Client: The target is DNA primase from Parabacteroides: MTKIEIEQLKASYPIENVIGETVKLERKGTNYVGLCPFHEDHHPSLVVNPQKQTFKCFACGEHGDVIEFIEKTEHCNFMEAVGKLKIENRELKINKKNANPVDRDNDAKQFSIFN

The starting binder is a nanobody: DVQLVESGGGLVHPGGSLRLSCAASGRTFSSYDMGWFRQAPGKDREFVAAIDGSGGLTYYADSVQGRFTISRDNDKNSVYLQMNSLKPEDTAVYYCAAGLSRSRGFIEENIDYWGRGTQVTVSS

Here is the predicted structure of the unmutated complex.
Amino acid sequence: MTKIEIEQLKASYPIENVIGETVKLERKGTNYVGLCPFHEDHHPSLVVNPQKQTFKCFACGEHGDVIEFIEKTEHCNFMEAVGKLKIENRELKINKKNANPVDRDNDAKQFSIFN
Amino acid sequence: DVQLVESGGGLVHPGGSLRLSCAASGRTFSSYDMGWFRQAPGKDREFVAAIDGSGGLTYYADSVQGRFTISRDNDKNSVYLQMNSLKPEDTAVYYCAAGLSRSRGFIEENIDYWGRGTQVTVSS
């Protein structure tokens, strides 16, 4: 895949929506926080930045983008992670008419829906 | 070799504010996650706040969430802790800490460099 195709794919699947499918995220200031899936976490230590589209666990140090999150949680390579991202989040894709950032106030549930 | 020097501690009344600063010497400041730990008399040292090398990811202990804000200025090799709505329970020596921004947690055993600490006392 080209660099442009990768960036378009990541824009179609906001990291907070993808991570939110498996981790209960709570808004804390400008970031989201939840229990880390990479280690036994009794206290929320996973931080997700919706502006930068990155995550980091401050307890165990795992970090990356949405594709890396899938690679790490599903124990798969890059192309497998791309495939899983498209298949597992297909119902969350948005068309152009419904495209809104997840951070839209008050709209509550606007999803990124693509393809 | 990195040296960390804290400043900004002092005596403040409950409900007051203080701003701690930590100046780092040495190269590659942006390669470090930075943060603050604190130790009250008779207690173990505990995590307060952390910020990643880029400044985009911040993390706080529950006891300070919403009251404290960590920030960094990579041009000045400095990290700051703005402490608002201070409580007597916030009384402690506050330590600046630096750990390499690799795939390591920001936990006490992974900290590469510590400051000498600055006293914060919240008392009426």

How does it sit?

Consultant: Every structure and outcome here is computed, not measured. Numbering runs sequentially along each chain, without an antibody scheme.

In CDR1, Asp33 forms a salt bridge with target Lys56. In CDR2, Ala50, Leu57 and Tyr59 gather around target Phe58, while Gly56 hydrogen-bonds to target Asn49. In CDR3, Phe106 pairs backbones with target Phe58. Framework residues Asp62 and Gln65 meet target His43 and Lys28, respectively. This design is our first template, meaning the best so far, against which each candidate is judged.

Client: Asp33 pairs with target Lys56, and Gly56's backbone with target Asn49. Would Asp33→Arg/Gly56→Leu hurt how this binder sticks?

Consultant: Yes, it's predicted to hurt badly, leaving no reliable pose. Arginine facing lysine probably turns attraction into repulsion, though either mutation could contribute.

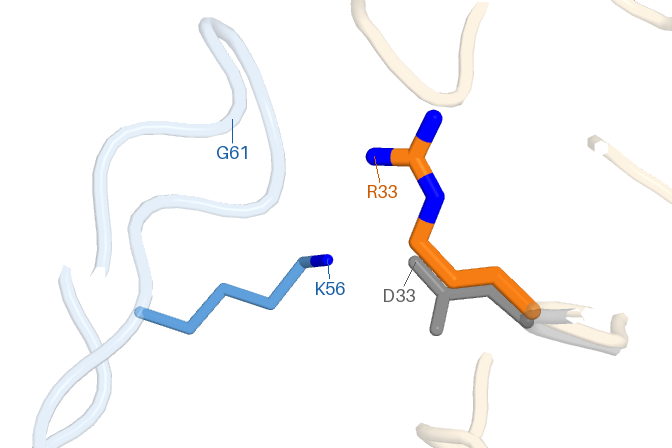
Asp33→Arg overlaid on the template's pose near target Lys56 and Gly61, with the old side chain gray, the new orange and target residues blue. The close-ups each come from a single predicted structure, whose polar contacts are dashed; only those that persist from model to model count as bonds in the text.

Client: Ser103 grazes target Cys60, Gly61 and His63, and Phe106 bonds to target Phe58's backbone. Does Ser103→Leu/Phe106→Trp favour binding or disfavour it?

Consultant: It strongly disfavours it in the prediction. No convincing placement emerges, perhaps because the larger side chains crowd CDR3.

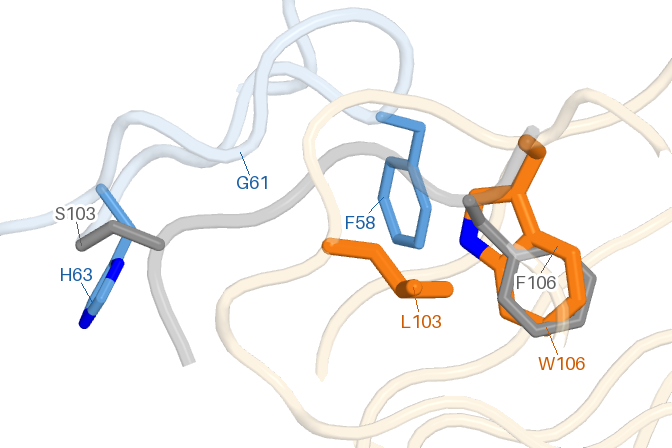
Ser103→Leu/Phe106→Trp overlaid near target Phe58, Gly61 and His63.

Client: Asp52 skims target Phe58. Tyr59 hydrogen-bonds to target His43 and Pro44 and lies against Ser45, Val47 and Phe58. Is Asp52→Val/Tyr59→Trp favourable or unfavourable?

Consultant: Very unfavourable, as modelled, with the pose uncertain. Tryptophan may be too broad here, or the lost charge may matter.

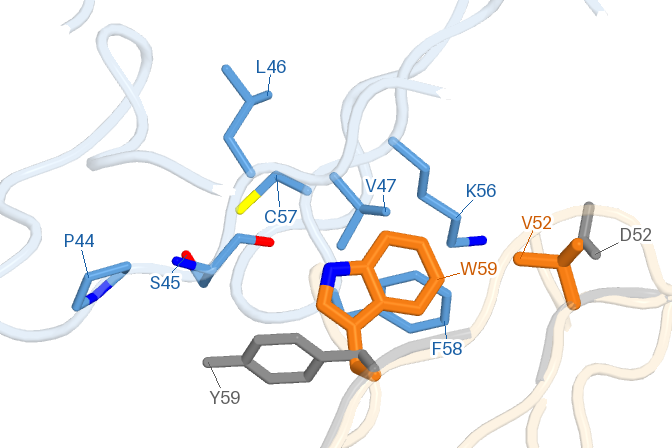
Asp52→Val/Tyr59→Trp overlaid near target Pro44, Val47 and Phe58.

Client: Ser103 and Arg104 brush target Cys60 and Gly61, plus His63 and Lys56 respectively. Is Ser103→Asn/Arg104→Leu bad news for binding?

Consultant: No, it's predicted to be good news, and this candidate becomes the template. Asn103 hydrogen-bonds to target His63, while Leu104 stays peripheral. The amide's longer reach plausibly helps, but so might removing a positive charge near target Lys56.

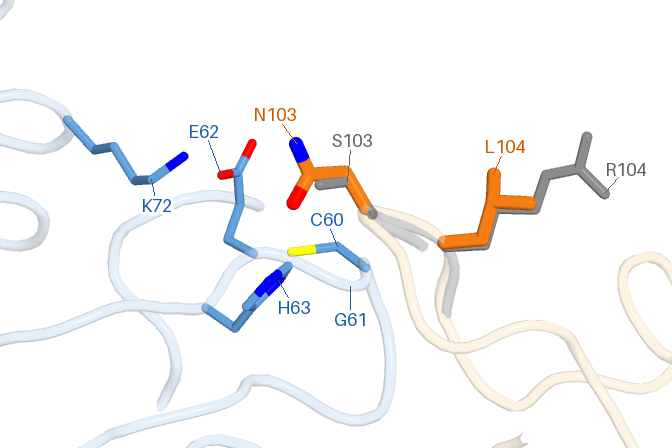
Ser103→Asn/Arg104→Leu beside target Cys60, Gly61 and His63.

Client: Gly56's backbone now bonds to target Asn31 and Asn49, while Arg102 and Leu104 graze the target around Lys56 and Gly61. Would Gly56→Leu/Arg102→Phe/Leu104→Phe hurt?

Consultant: Yes, predicted binding suffers greatly, with no dependable pose. The aromatic rings may fit this edge of the site poorly, but the mutations can't be separated.

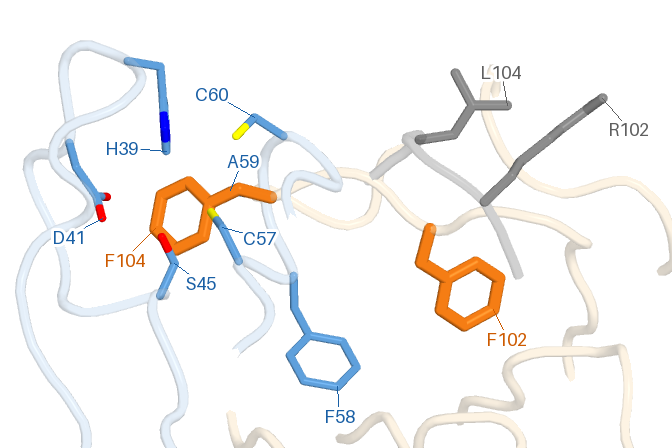
Arg102→Phe/Leu104→Phe overlaid near target His39, Phe58 and Cys60.

Client: Ser54 hardly reaches target Lys52, Gly56 bonds to those asparagines, and Tyr59 covers target Pro44, Ser45, Val47 and Phe58. Does Ser54→Asp/Gly56→Tyr/Tyr59→Gly favour binding or disfavour it?

Consultant: It's predicted to favour it, and all three enter the template. Asp54 forms a salt bridge with target Lys52. Tyr56 keeps the backbone bonds and rests against target Asn49, Gln51 and Lys52, while Arg102's backbone gains a bond to target His63. Gly59 makes little contact, so the charge pairing and new ring packing seem to outweigh whatever Tyr59 supplies.

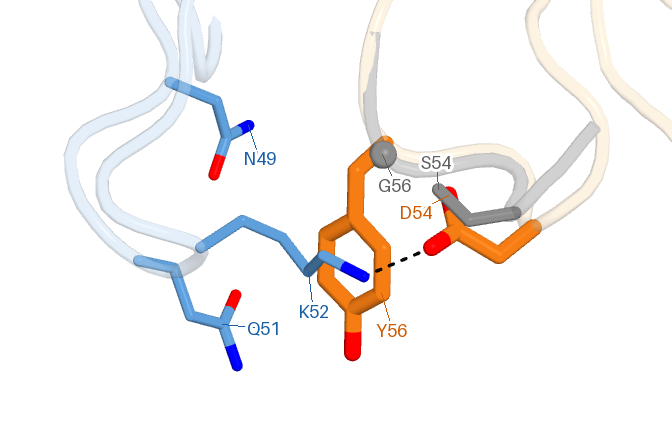
Ser54→Asp/Gly56→Tyr beside target Asn49, Gln51 and Lys52.

Client: Asp54 pairs with target Lys52, Arg102's backbone bonds to target Lys56 and His63, and Asn103 now only skims that histidine's surroundings. State whether Asp54→Met/Arg102→Tyr/Asn103→Asp is favourable or unfavourable.

Consultant: Highly unfavourable, by the prediction, and its placement is unreliable. Methionine cannot keep the salt bridge, which may be part of the cost.

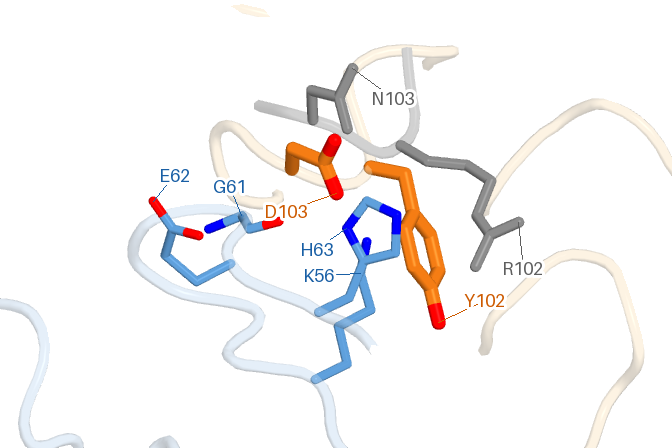
Arg102→Tyr/Asn103→Asp overlaid near target Lys56, Glu62 and His63.

Client: Asp33 pairs with target Lys56, Gly59 grazes target Val47 and Phe58, and Phe106 leans on the latter. Is Asp33→Glu/Gly59→Thr/Phe106→Trp bad news?

Consultant: Yes, very bad news for predicted binding, with no trustworthy pose. Charge is preserved but every residue grows, suggesting limited room around target Lys56 and Phe58.

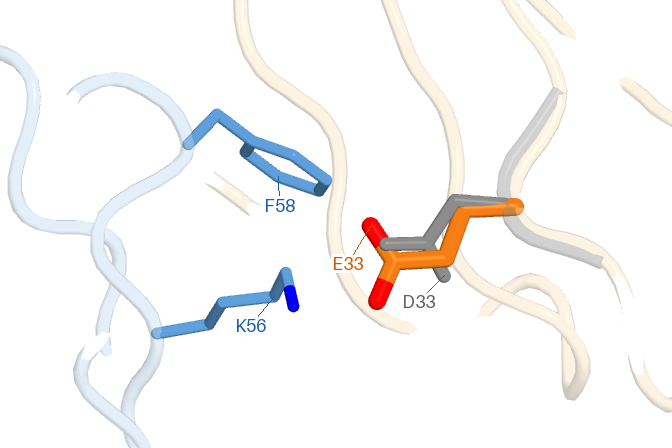
Asp33→Glu overlaid near target Lys56 and Phe58.

Client: Thr58 lightly touches target Asn31, Val47 and Phe58, and Asp33 has its salt bridge. Would Asp33→Asn/Thr58→Ser hurt?

Consultant: Yes, it's expected to hurt severely, and no clear pose forms. Asparagine has roughly aspartate's shape without its charge, so the lost bridge is the likelier cause.

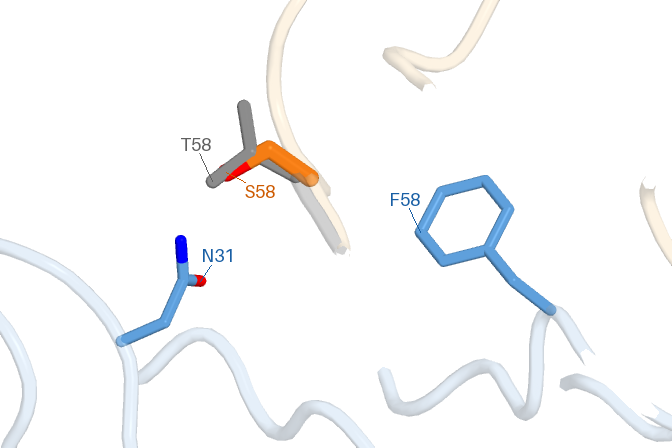
Thr58→Ser overlaid near target Asn31 and Phe58.

Client: Leu57 nestles against target Val47, Asn49 and Phe58, a patch Gly59 only skirts. Does Leu57→Ser/Gly59→Gln favour binding or disfavour it?

Consultant: It heavily disfavours it, as computed, leaving the pose in doubt. Small, polar serine probably cannot cover that largely hydrophobic patch as leucine does.

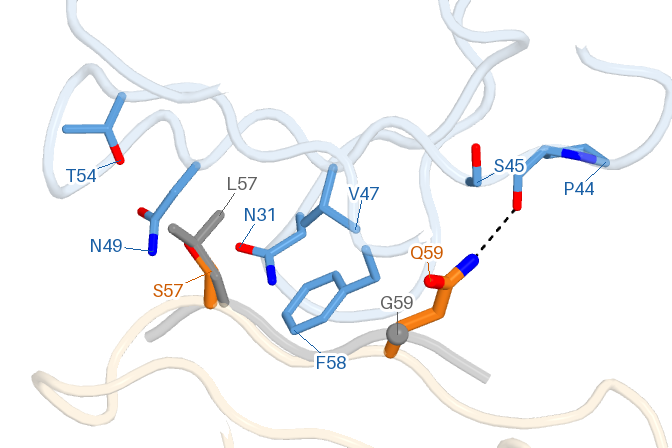
Leu57→Ser/Gly59→Gln beside target Val47, Asn49 and Phe58.

Client: Ile51 scarcely meets target Phe58, and Leu104 brushes target Cys60 and Gly61. Is Ile51→Ala/Leu104→Val favourable or unfavourable?

Consultant: Favourable, in the prediction, so both join the template. The smaller residues remain marginal, but Leu57 gains packing against target Phe55 and Lys56, while Arg102 loses its backbone bonds. The loops may settle differently, though the contacts don't clearly explain the gain.

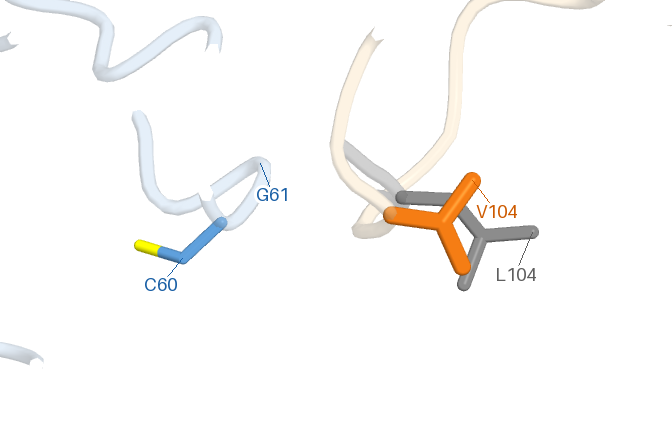
Leu104→Val beside target Cys60 and Gly61.

Client: Gly105 skims the target's loop from Phe58 to Gly61, and Phe106 both bonds to and leans on target Phe58. Is Gly105→Val/Phe106→Gln bad news?

Consultant: Yes, modelled binding is far worse, without a credible pose. Glutamine gives up aromatic packing, and valine may restrict the backbone shape this pairing needs.

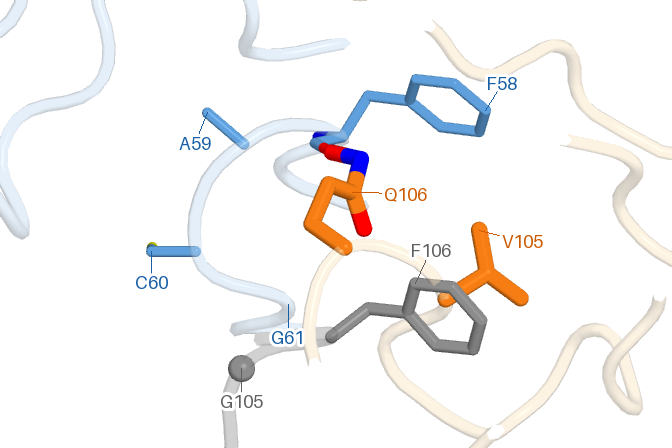
Gly105→Val/Phe106→Gln beside target Phe58, Ala59, Cys60 and Gly61.

Client: Ala50 sits against target Phe58, and Arg102 grazes target Gly61. Would Ala50→Ile/Arg102→His hurt?

Consultant: Yes, it's predicted to hurt a lot. Ile50 still meets target Phe58 and His102 makes only glancing contact, but Phe106 loses its packing. The bulkier isoleucine may disturb how the two phenylalanines meet.

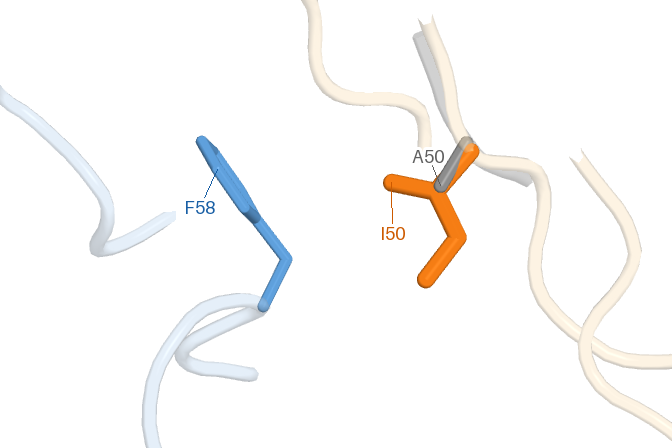
Ala50→Ile beside target Phe58.

Client: Asp54 pairs with target Lys52, and Thr58 now hydrogen-bonds to target Asn31. Does Asp54→Glu/Thr58→Tyr favour binding or disfavour it?

Consultant: It sharply disfavours predicted binding. Glu54 finds no stable partner, and Tyr58 bonds to target Asn31 through its backbone. Binder Asp52 loses its own salt bridge to target Lys52, and Tyr56 and Leu57 lose some packing, despite gains at Asp33 and Ser101. The larger residues probably shift CDR2, so keeping the charge isn't enough.

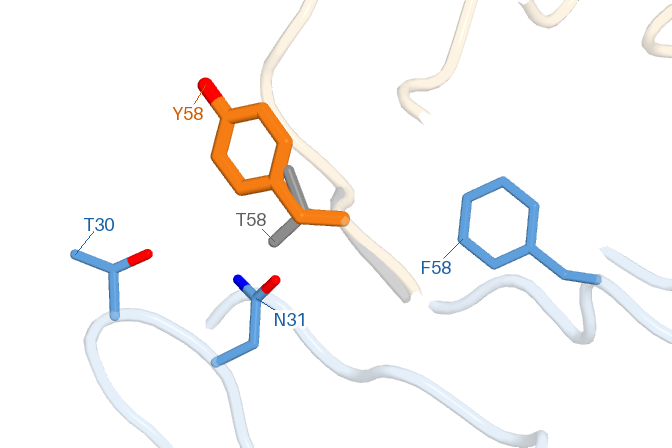
Thr58→Tyr beside target Thr30, Asn31 and Phe58.

Client: Tyr56 lies against target Asn49, Gln51 and Lys52, and Phe106 against target Phe58. State whether Tyr56→Glu/Phe106→Val is favourable or unfavourable.

Consultant: Strongly unfavourable, as modelled, with no firm placement. Removing both rings probably strips away too much packing surface.

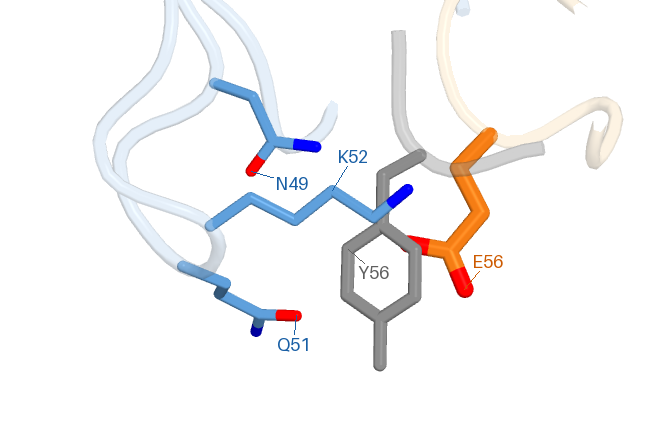
Tyr56→Glu beside target Asn49, Gln51 and Lys52.

Client: Ala50 meets target Phe58, and Tyr56 covers target Asn49, Gln51 and Lys52. Is Ala50→Leu/Tyr56→Gln bad news?

Consultant: Yes, the prediction is far worse and the pose unresolved. Leucine may crowd target Phe58, and flexible glutamine may be a poor substitute for a flat ring.

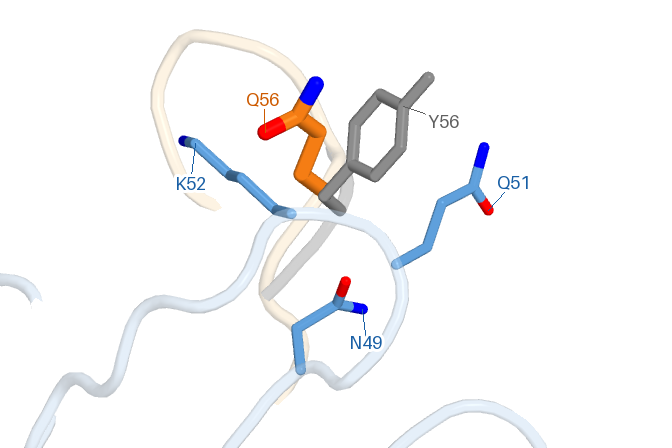
Tyr56→Gln overlaid near target Asn49, Gln51 and Lys52.

Client: With Thr58 now bonded to target Asn31, and Asp33 still paired with target Lys56, would Asp33→Asn/Thr58→Ser hurt this template?

Consultant: Yes, it's again predicted to hurt badly, with no reliable pose. Serine retains a hydroxyl, so suspicion stays on the lost charge.

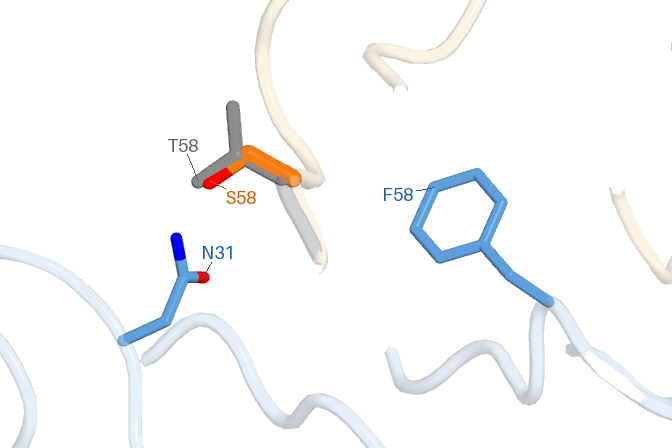
Thr58→Ser overlaid near target Asn31 and Phe58.

Client: Starting from those same contacts, does Asp33→Val/Thr58→His favour binding or disfavour it?

Consultant: It greatly disfavours it, as computed, and the placement is uncertain. Valine cannot pair with target Lys56, and histidine may fit poorly beside target Asn31.

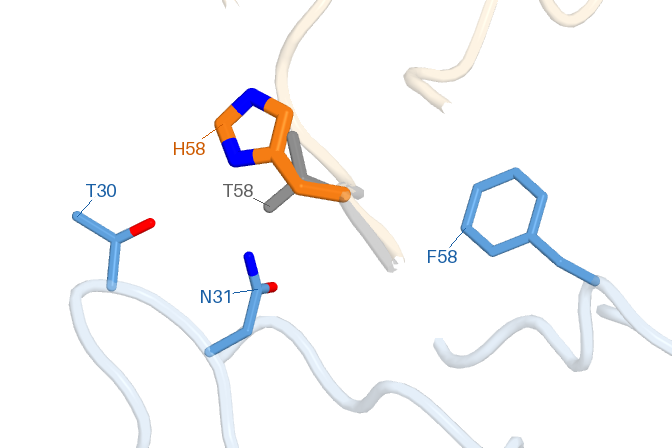
Thr58→His overlaid near target Thr30, Asn31 and Phe58.

Client: Which design is best overall?

Consultant: The one carrying Ile51→Ala/Ser54→Asp/Gly56→Tyr/Tyr59→Gly/Ser103→Asn/Arg104→Val. It has a confidently modelled interface and is predicted to bind far better than the start: DVQLVESGGGLVHPGGSLRLSCAASGRTFSSYDMGWFRQAPGKDREFVAAADGDGYLTGYADSVQGRFTISRDNDKNSVYLQMNSLKPEDTAVYYCAAGLSRNVGFIEENIDYWGRGTQVTVSS

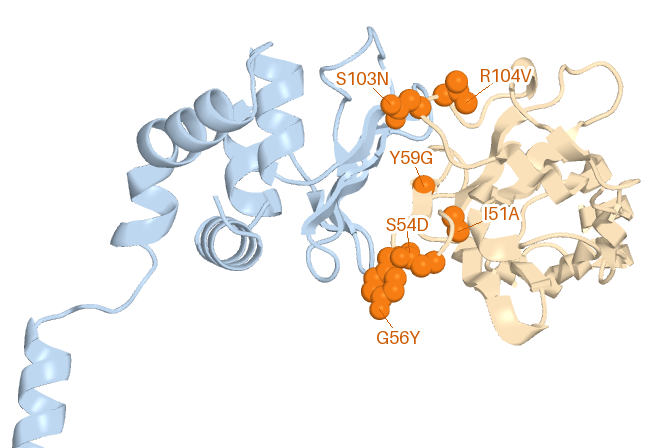
The final complex, with the target pale blue, the binder pale orange and side chains that differ from the start as orange spheres.

Client: What does this target want from a binder?

Consultant: The predictions favour short acidic side chains facing its lysines: Asp33 for target Lys56, and Asp52 and Asp54 for target Lys52. Around target Phe58 they favour a snug hydrophobic group of small Ala50, aliphatic Leu57 and aromatic Phe106, with its backbone bond intact.

They also favour Tyr56's ring against target Asn49, Gln51 and Lys52, and compact hydrogen-bonding residues: Thr58 for target Asn31, and Asn103 for target His63. Framework Asp62 and Gln65 still meet target His43 and Lys28, while binder positions 51, 59 and 104 accept smaller residues.

They argue against neutralising or lengthening the aspartates, removing the rings at binder positions 56 and 106, making Leu57 polar, or adding bulk around target Phe58. Every candidate combines mutations, so each single-position preference remains an inference.